Designing a Minibinder for Bacterial dTDP-4-dehydrorhamnose 3,5-epimerase

An asparagine in a surface loop marks the binding site on the target, bacterial dTDP-4-dehydrorhamnose 3,5-epimerase. Beyond it lie strands and loops that mix hydrophobic side chains with charges of both signs. All structures and binding effects described here are computed rather than measured.

Target sequence: MVIKELFGRVKLYQLHTRLDNRGSLAYVFDEKIDDFKAMETRVYSMPKEGTFFGIHYRDESSPMTKFVTVIKGRGLDYVIDLRKKSPTYLQWESFELSEENALAVLIPAGFGHAFISLQNDTIQLYSVDRSGNDAHSKQINYKDSRIGLKLPVPISEISDYDLRAPFVSERSKDI

Starting binder, 71 residues: MSAFERRLARRLDGLKRVGLTENELYLAFRAAGNARMKALLRRLTEEQGPEFRARFGEAIFQAAKRWAEEN

Predicted starting complex, target first:
Amino acid sequence: MVIKELFGRVKLYQLHTRLDNRGSLAYVFDEKIDDFKAMETRVYSMPKEGTFFGIHYRDESSPMTKFVTVIKGRGLDYVIDLRKKSPTYLQWESFELSEENALAVLIPAGFGHAFISLQNDTIQLYSVDRSGNDAHSKQINYKDSRIGLKLPVPISEISDYDLRAPFVSERSKDI
Amino acid sequence: MSAFERRLARRLDGLKRVGLTENELYLAFRAAGNARMKALLRRLTEEQGPEFRARFGEAIFQAAKRWAEEN
């Protein structure tokens, strides 16, 4: 069920869950997730707290929707409005996603995505509505001062791809 | 305290950390709640309201009370 909408496009979902004395069950791809059709699902295992990904986006010529949840541990999921003509351009919001809260974020094209784990042994599940090998995925530097991301914990792990990402000014042809 | 009660408390903690409004939390309870959860939240909000508020905050208290009082 959609419980919050941001920037007119980004949707926060509460997953259907069942709790009992044995544990919890969450329905990730319930038929109530708009028109989203998962074509590929990836599971990312992050042993260390402070594992960071982003800022990742896709150009508007090749739109892709992401559906993101955390199935173990917890992390902070960021959405950044990268639509040049948006009244909220370069603004961002974040949500804690955790196995306990069973929340998920639906992130359409035009938005950047980042994530930082807040606990050891965090596992993120994310799905996309386009198949595989997509050369249209791009990155923006998380240190970009025009965006001004705030991280609640130090980064412990980051890829070279994300660490060396260009700044918004260097992406003026895309965003 | 039962394993179910501990799991519910952890879920409420996880929701609290997000900073959702009362209405957003109410929608979350409608999406993910069941009769057992509803019965427990009814008892906690009616009989232990001050303790519940202190533990989980006002927004969760009001959302849980609203949802638990629906038939």

The binder's first helix runs from the target's Asn21 loop toward its Glu96 and Leu103. The second helix covers target Met1, Ile3, Lys4 and Gln14, and the third reaches back to Asn21. Each candidate makes substitutions in the current lead, which is initially this starting binder.

1. With Ala31 to Lys and Asn34 to Phe, predicted binding worsens sharply. In the current lead, Ala31 on the second helix rests against target Met1 and Gln14, while loop residue Asn34 grazes target Leu19. The candidate has no reliable modelled placement. Crowding by the larger side chains is plausible, but neither can be singled out. The starting binder is retained.

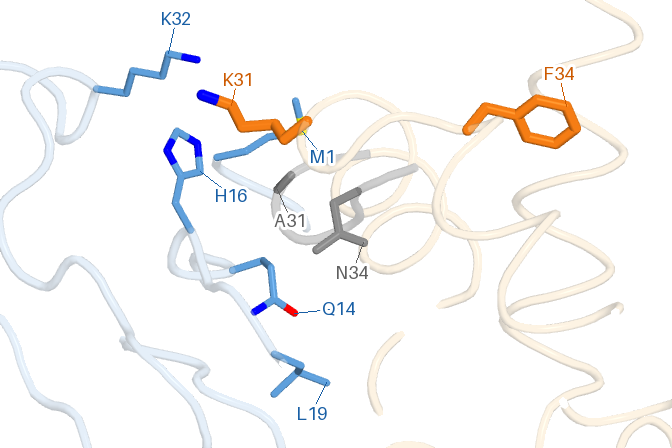
Ala31 to Lys and Asn34 to Phe, overlaid on the earlier pose, with old side chains gray, new ones orange, and target Met1, Gln14, His16 and Leu19 blue. Throughout, dashed lines are the polar contacts of just the one model drawn; a bond that most other predictions lack is treated as absent in the text.

2. Think of Ala3 to Pro with Gly14 to Ala as a predicted upgrade to binding. Both lie in the first helix, where Pro3 keeps the contact with target Asn21. Gly14 made a backbone hydrogen bond to target Asn101; Ala14 instead packs against target Glu100 and Asn101, and binder Arg10 gains a salt bridge to that glutamate. Alanine favors a helix more than glycine does, and proline suits a helix's start, so either could contribute. This candidate becomes the current lead.

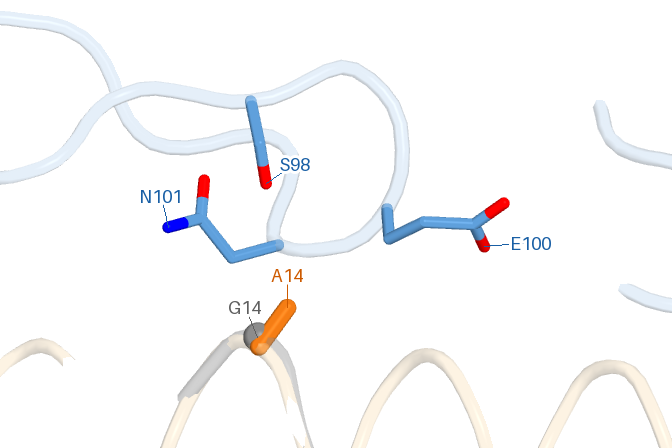
Gly14 to Ala beside target Ser98, Glu100 and Asn101.

3. One would expect the candidate with Val18 to Ile and Leu27 to Phe to bind more weakly than the current lead. At position 18 in the first helix, isoleucine keeps valine's contact with target Leu103 and also reaches target Phe95 and Glu96. On the second helix, Phe27 retains target Met1 but loses Ile3. That lost hydrophobic packing may outweigh the additions. The pair is set aside.

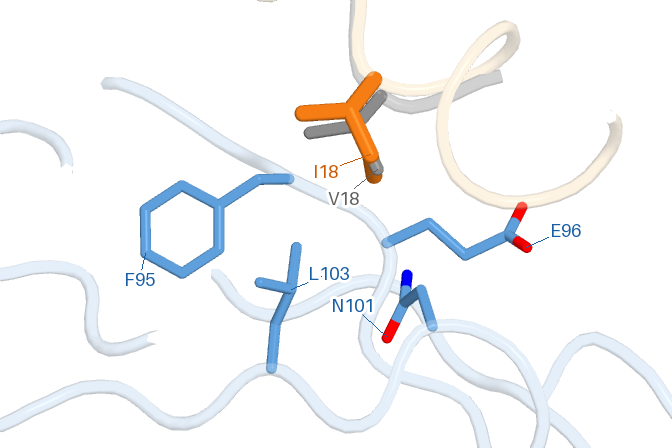
Val18 to Ile among target Phe95, Glu96, Asn101 and Leu103.

4. For the binder carrying Phe4 to Tyr and Glu24 to Met, modelled association is strongly disfavored relative to the current lead. Tyr4, in the first helix, still lies against target Leu19 and Asp20 and keeps its backbone hydrogen bond to Asn21, though it loses packing there. Met24, in the second helix, touches target Lys4 but cannot reproduce glutamate's salt bridge, which may be the greater loss. Neither substitution is kept.

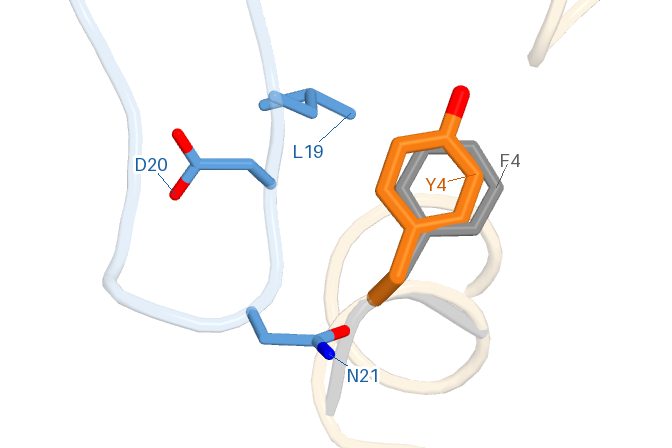
Phe4 to Tyr beside target Leu19, Asp20 and Asn21.

5. Computed binding with Arg7 to Glu and Leu20 to Gln worsens greatly. Arg7 of the first helix donates hydrogen bonds to the backbone of target Asp20 and Asn21, while loop residue Leu20 skims target Ile3, Lys4 and Leu12. Glutamate cannot donate those bonds and would bring negative charge near the aspartate. This remains an inference, since no dependable complex emerges. The current lead stands.

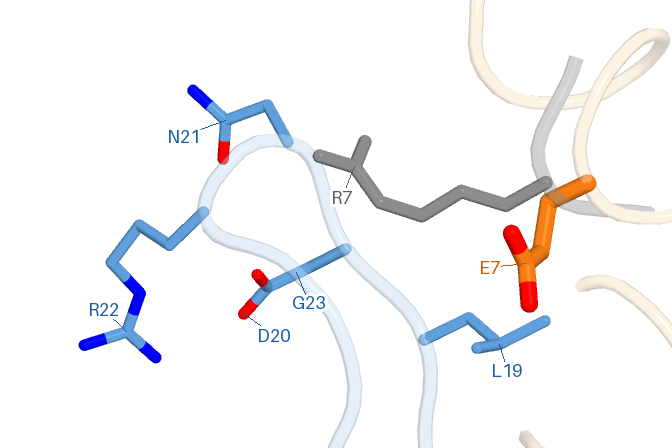
Arg7 to Glu beside the target segment from Leu19 to Gly23.

6. Think of Arg11 to Glu with Leu20 to Lys as a large downgrade to predicted binding. Arg11, on the first helix, lies against target Leu19 and Glu100, so reversing its charge could cause repulsion from the glutamate. Lysine at binder position 20 could likewise repel target Lys4. The candidate's position on the target is too uncertain to confirm either effect, and it is dropped.

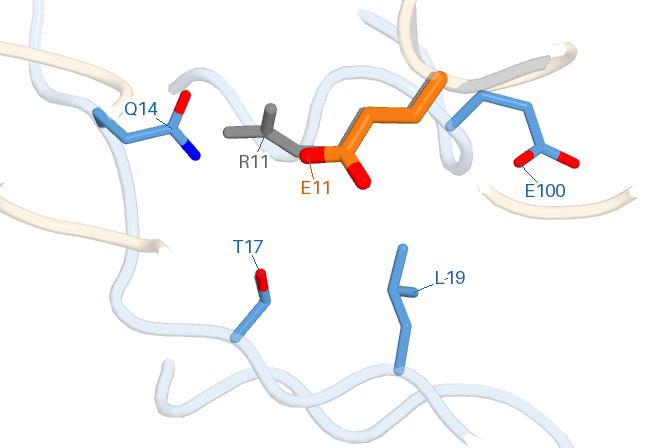
Arg11 to Glu, overlaid on the earlier pose, near target Gln14, Thr17, Leu19 and Glu100.

7. One would expect Ser2 to Asn with Arg11 to Leu to give weaker binding than the current lead. Position 2, ahead of the first helix, only brushes target Asn21 in either form. Leu11 meets target Asn101 in place of Leu19 and Glu100, and binder Arg10 loses its salt bridge to Glu100. New packing of binder Leu20 on target Ile3, and binder Arg30 on target Met1, apparently does not compensate. The current lead is unchanged.

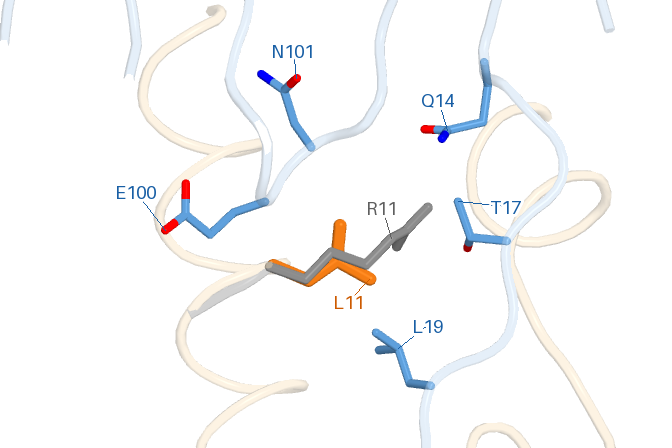
Arg11 to Leu near target Leu19, Glu100 and Asn101.

8. For the binder carrying Ala14 to Val and Glu24 to Tyr, predicted association is heavily disfavored. No trustworthy arrangement is found, leaving only the old contacts as a guide. Branched valine may fit poorly where alanine meets target Glu100 and Asn101, and tyrosine lacks the charge to pair with target Lys4. Both substitutions are discarded.

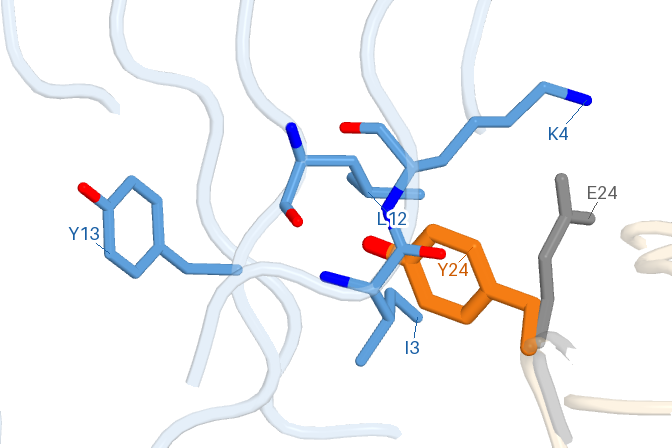
Glu24 to Tyr, overlaid on the earlier pose, near target Ile3, Lys4, Leu12 and Tyr13.

9. Modelled binding with Arg17 to Leu and Glu24 to His worsens markedly. Arg17, in the first helix, forms a salt bridge with target Glu96 while sitting near the like charge of target Arg74. Leucine removes both interactions, though it still touches Glu96. His24 similarly touches target Lys4 without a salt bridge. Contact alone seems a poor replacement for charge pairing, and the current lead stays.

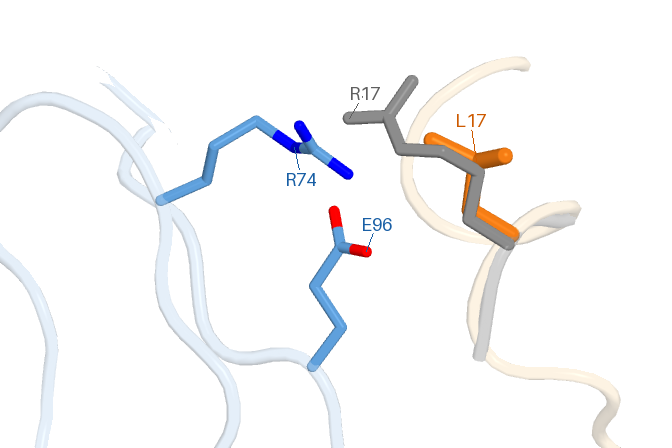
Arg17 to Leu beside target Arg74 and Glu96.

10. Think of Arg11 to Gln with Leu20 to Trp as a severe downgrade to expected binding. Glutamine removes the positive charge beside target Glu100, and tryptophan puts a bulky ring where leucine lightly met target Ile3, Lys4 and Leu12. The candidate cannot be placed with confidence, so either might be responsible. It is not carried forward.

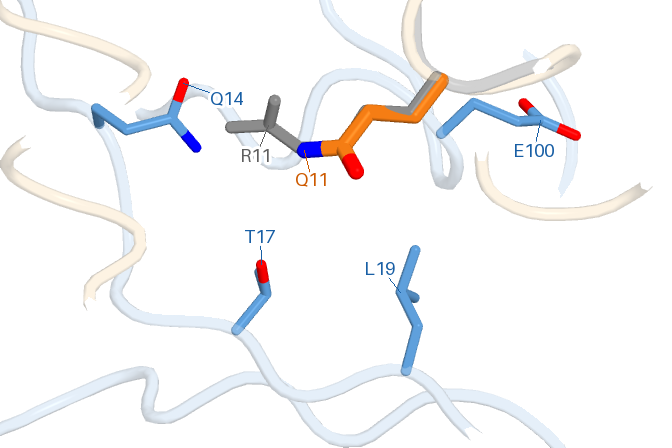
Arg11 to Gln near target Gln14, Thr17, Leu19 and Glu100.

11. One would expect the candidate with Arg30 to Tyr and Ala31 to Asp to hold the target more weakly than the current lead. On the second helix, Tyr30 reaches target Met1, where arginine had no consistent contact. Asp31, however, exchanges target Met1 and Gln14 for His16, and binder Ala32 also loses Gln14. A larger, charged residue at position 31 may unsettle this stretch of helix. The pair is rejected.

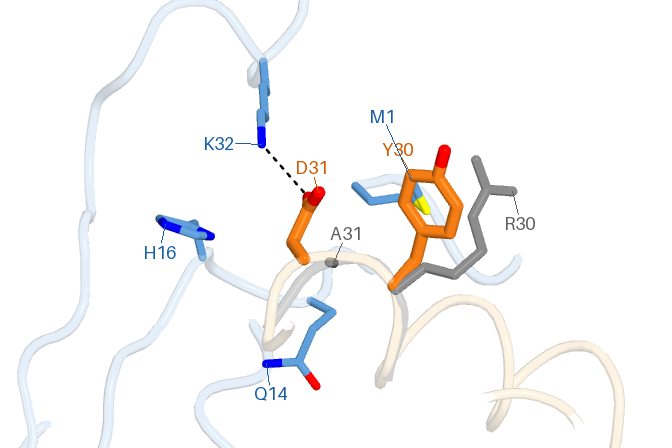
Arg30 to Tyr and Ala31 to Asp near target Met1, Gln14, His16 and Lys32.

12. For the binder carrying Val18 to Glu and Ala32 to Leu, computed association is disfavored relative to the current lead. Glu18 leaves target Leu103 for Phe95 and Glu96, making a hydrogen bond to the latter's backbone but approaching its negative charge. Leu32 only grazes target Gln14, against which alanine packed, and binder Glu24 loses its salt bridge to target Lys4. Repulsion and poorer fit may both contribute. Neither substitution is adopted.

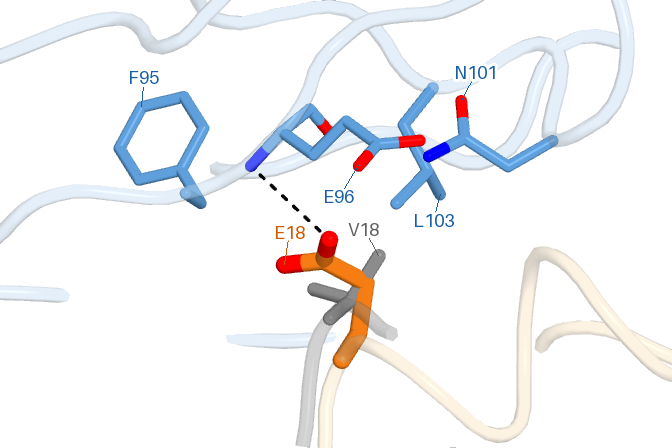
Val18 to Glu among target Phe95, Glu96, Asn101 and Leu103.

13. Predicted binding with Val18 to Phe and Ala32 to Leu worsens steeply. Phe18 keeps target Leu103 and adds Leu12, Phe95 and Glu96, while Leu32 loses target Gln14. Elsewhere, binder Leu15 and Arg17 lose packing on target Asn101 and Glu96 respectively, and binder Arg36 loses its hydrogen bond to target Asn21. Since the previous candidate also carries Leu32, phenylalanine appears more costly than glutamate here, perhaps because its bulk displaces the helix. The current lead remains.

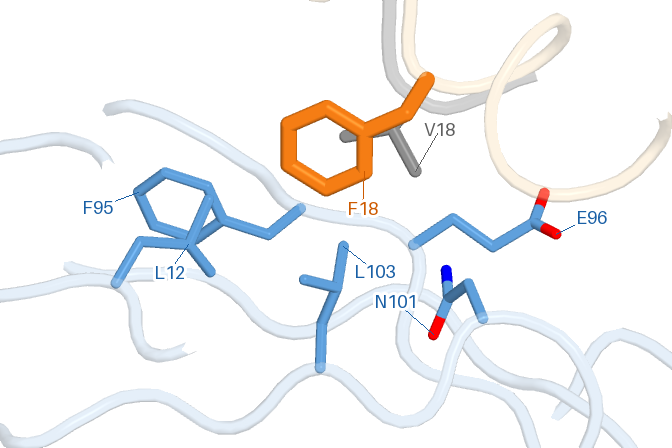
Val18 to Phe among target Leu12, Phe95, Glu96 and Leu103.

14. Think of Ala31 to Gly with Met37 to Gln as an upgrade to modelled binding. Gly31 now only skims target Met1 and Gln14 through His16, while Gln37 on the third helix meets target Leu19, where methionine had no steady contact. Binder Leu20 and Arg30 settle against target Ile3 and Met1 respectively, and binder Arg11 hydrogen bonds to the backbone of target Asn101. In exchange, binder Arg10 loses its salt bridge to target Glu100, and binder Arg36 its hydrogen bond to target Asn21. Glycine may permit closer seating, but its effect cannot be separated from glutamine's. This candidate becomes the current lead.

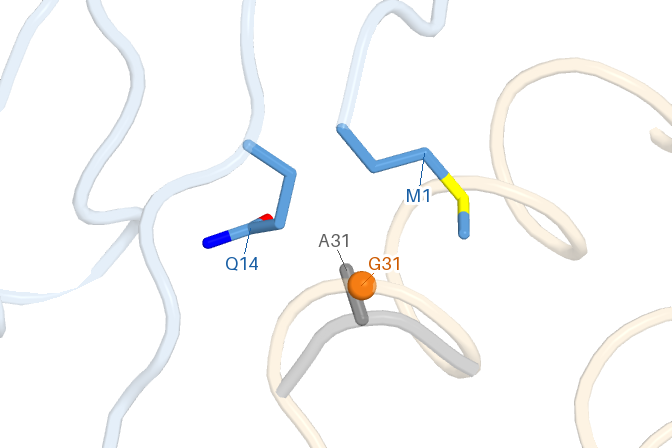
Ala31 to Gly beside target Met1 and Gln14.

15. One would expect the candidate with Ala28 to Ser and Arg36 to Gln to bind about as tightly as the current lead. On the second helix, Ser28 gives up target Ile3 but hydrogen bonds to target Gln14, and binder Ala32 gains a backbone hydrogen bond to target Thr17. On the third helix, Gln36 loosens the contact arginine made with target Asp20. Gains and losses seem to cancel, and the current lead is retained.

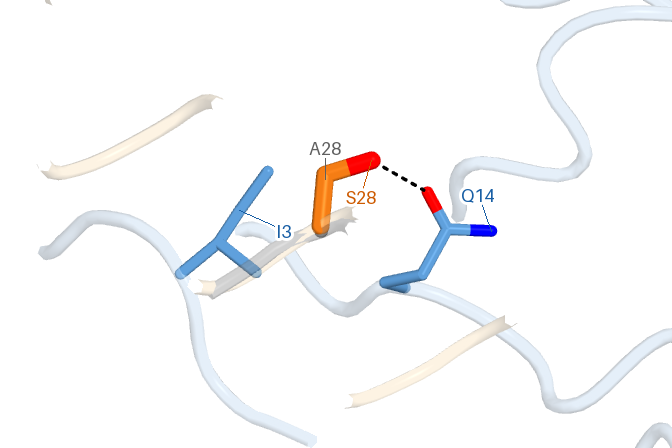
Ala28 to Ser beside target Ile3 and Gln14.

16. For the binder carrying Glu24 to Tyr and Gly31 to Lys, predicted association is strongly disfavored. Lys31 packs along target Met1 and Gln14 through His16, makes a backbone hydrogen bond to that histidine, and forms a salt bridge with target Glu31. Tyr24 touches target Ile3 and Lys4 but forfeits its own salt bridge. Binder Leu20 and Ala28 lose target Ile3, and binder Arg30 loses target Met1, suggesting that the second helix sits less well despite the new contacts. The pair is dropped.

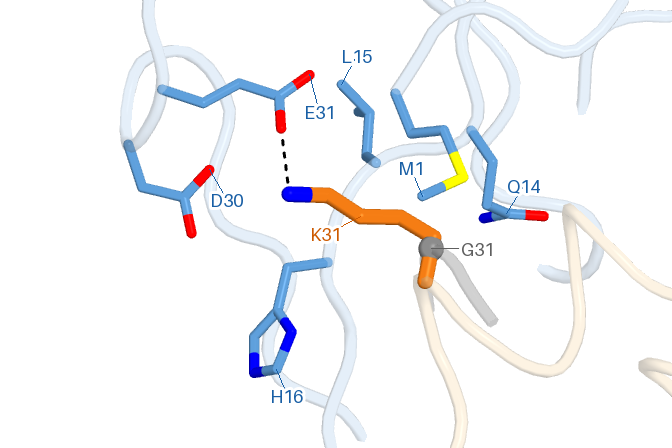
Gly31 to Lys near target Met1, Gln14, His16 and Glu31.

17. Computed binding with Glu24 to Lys and Arg30 to Val worsens greatly. Val30 preserves the contact with target Met1. Lys24 still touches target Lys4, but like charges replace the salt bridge, and binder Leu20 slips off target Ile3. The charge reversal is the likelier cause, although it is not tested alone. The current lead stands.

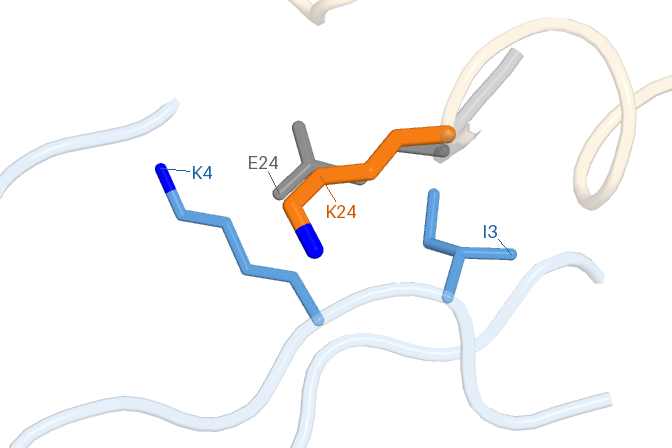
Glu24 to Lys beside target Ile3 and Lys4.

The best design overall is candidate 14, which carries Ala3 to Pro, Gly14 to Ala, Ala31 to Gly and Met37 to Gln. It is predicted to bind far better than the starting binder, with a confidently modelled interface.

Final sequence: MSPFERRLARRLDALKRVGLTENELYLAFRGAGNARQKALLRRLTEEQGPEFRARFGEAIFQAAKRWAEEN

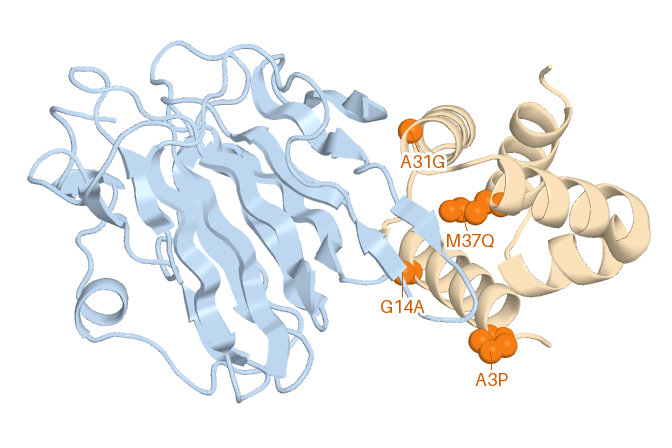
The final complex, with the target pale blue, the binder pale orange, and side chains that differ from the start as orange spheres.

Because the substitutions come in pairs, what this target wants at any single position is an inference. Along the binder's first helix, the predictions favor Phe4 and the hydrogen bond donor Arg7 at the target's Asn21 loop, Arg11 beside target Glu100 and Asn101, Arg17 paired with target Glu96, and a compact Val18 on target Leu103. Along the second, they favor an acidic Glu24 opposite target Lys4, since every candidate that replaces it fares far worse. They also favor aliphatic Leu20 and Leu27 over target Ile3, and small residues at binder positions 28, 31 and 32 near target Gln14. Pro3 with Ala14, and Gly31 with Gln37, are favored as pairs. The predictions argue against removing or reversing the charges at binder positions 7, 11, 17 and 24, and against adding bulk at 18, 31 or 32, even where a larger side chain touches more of the target.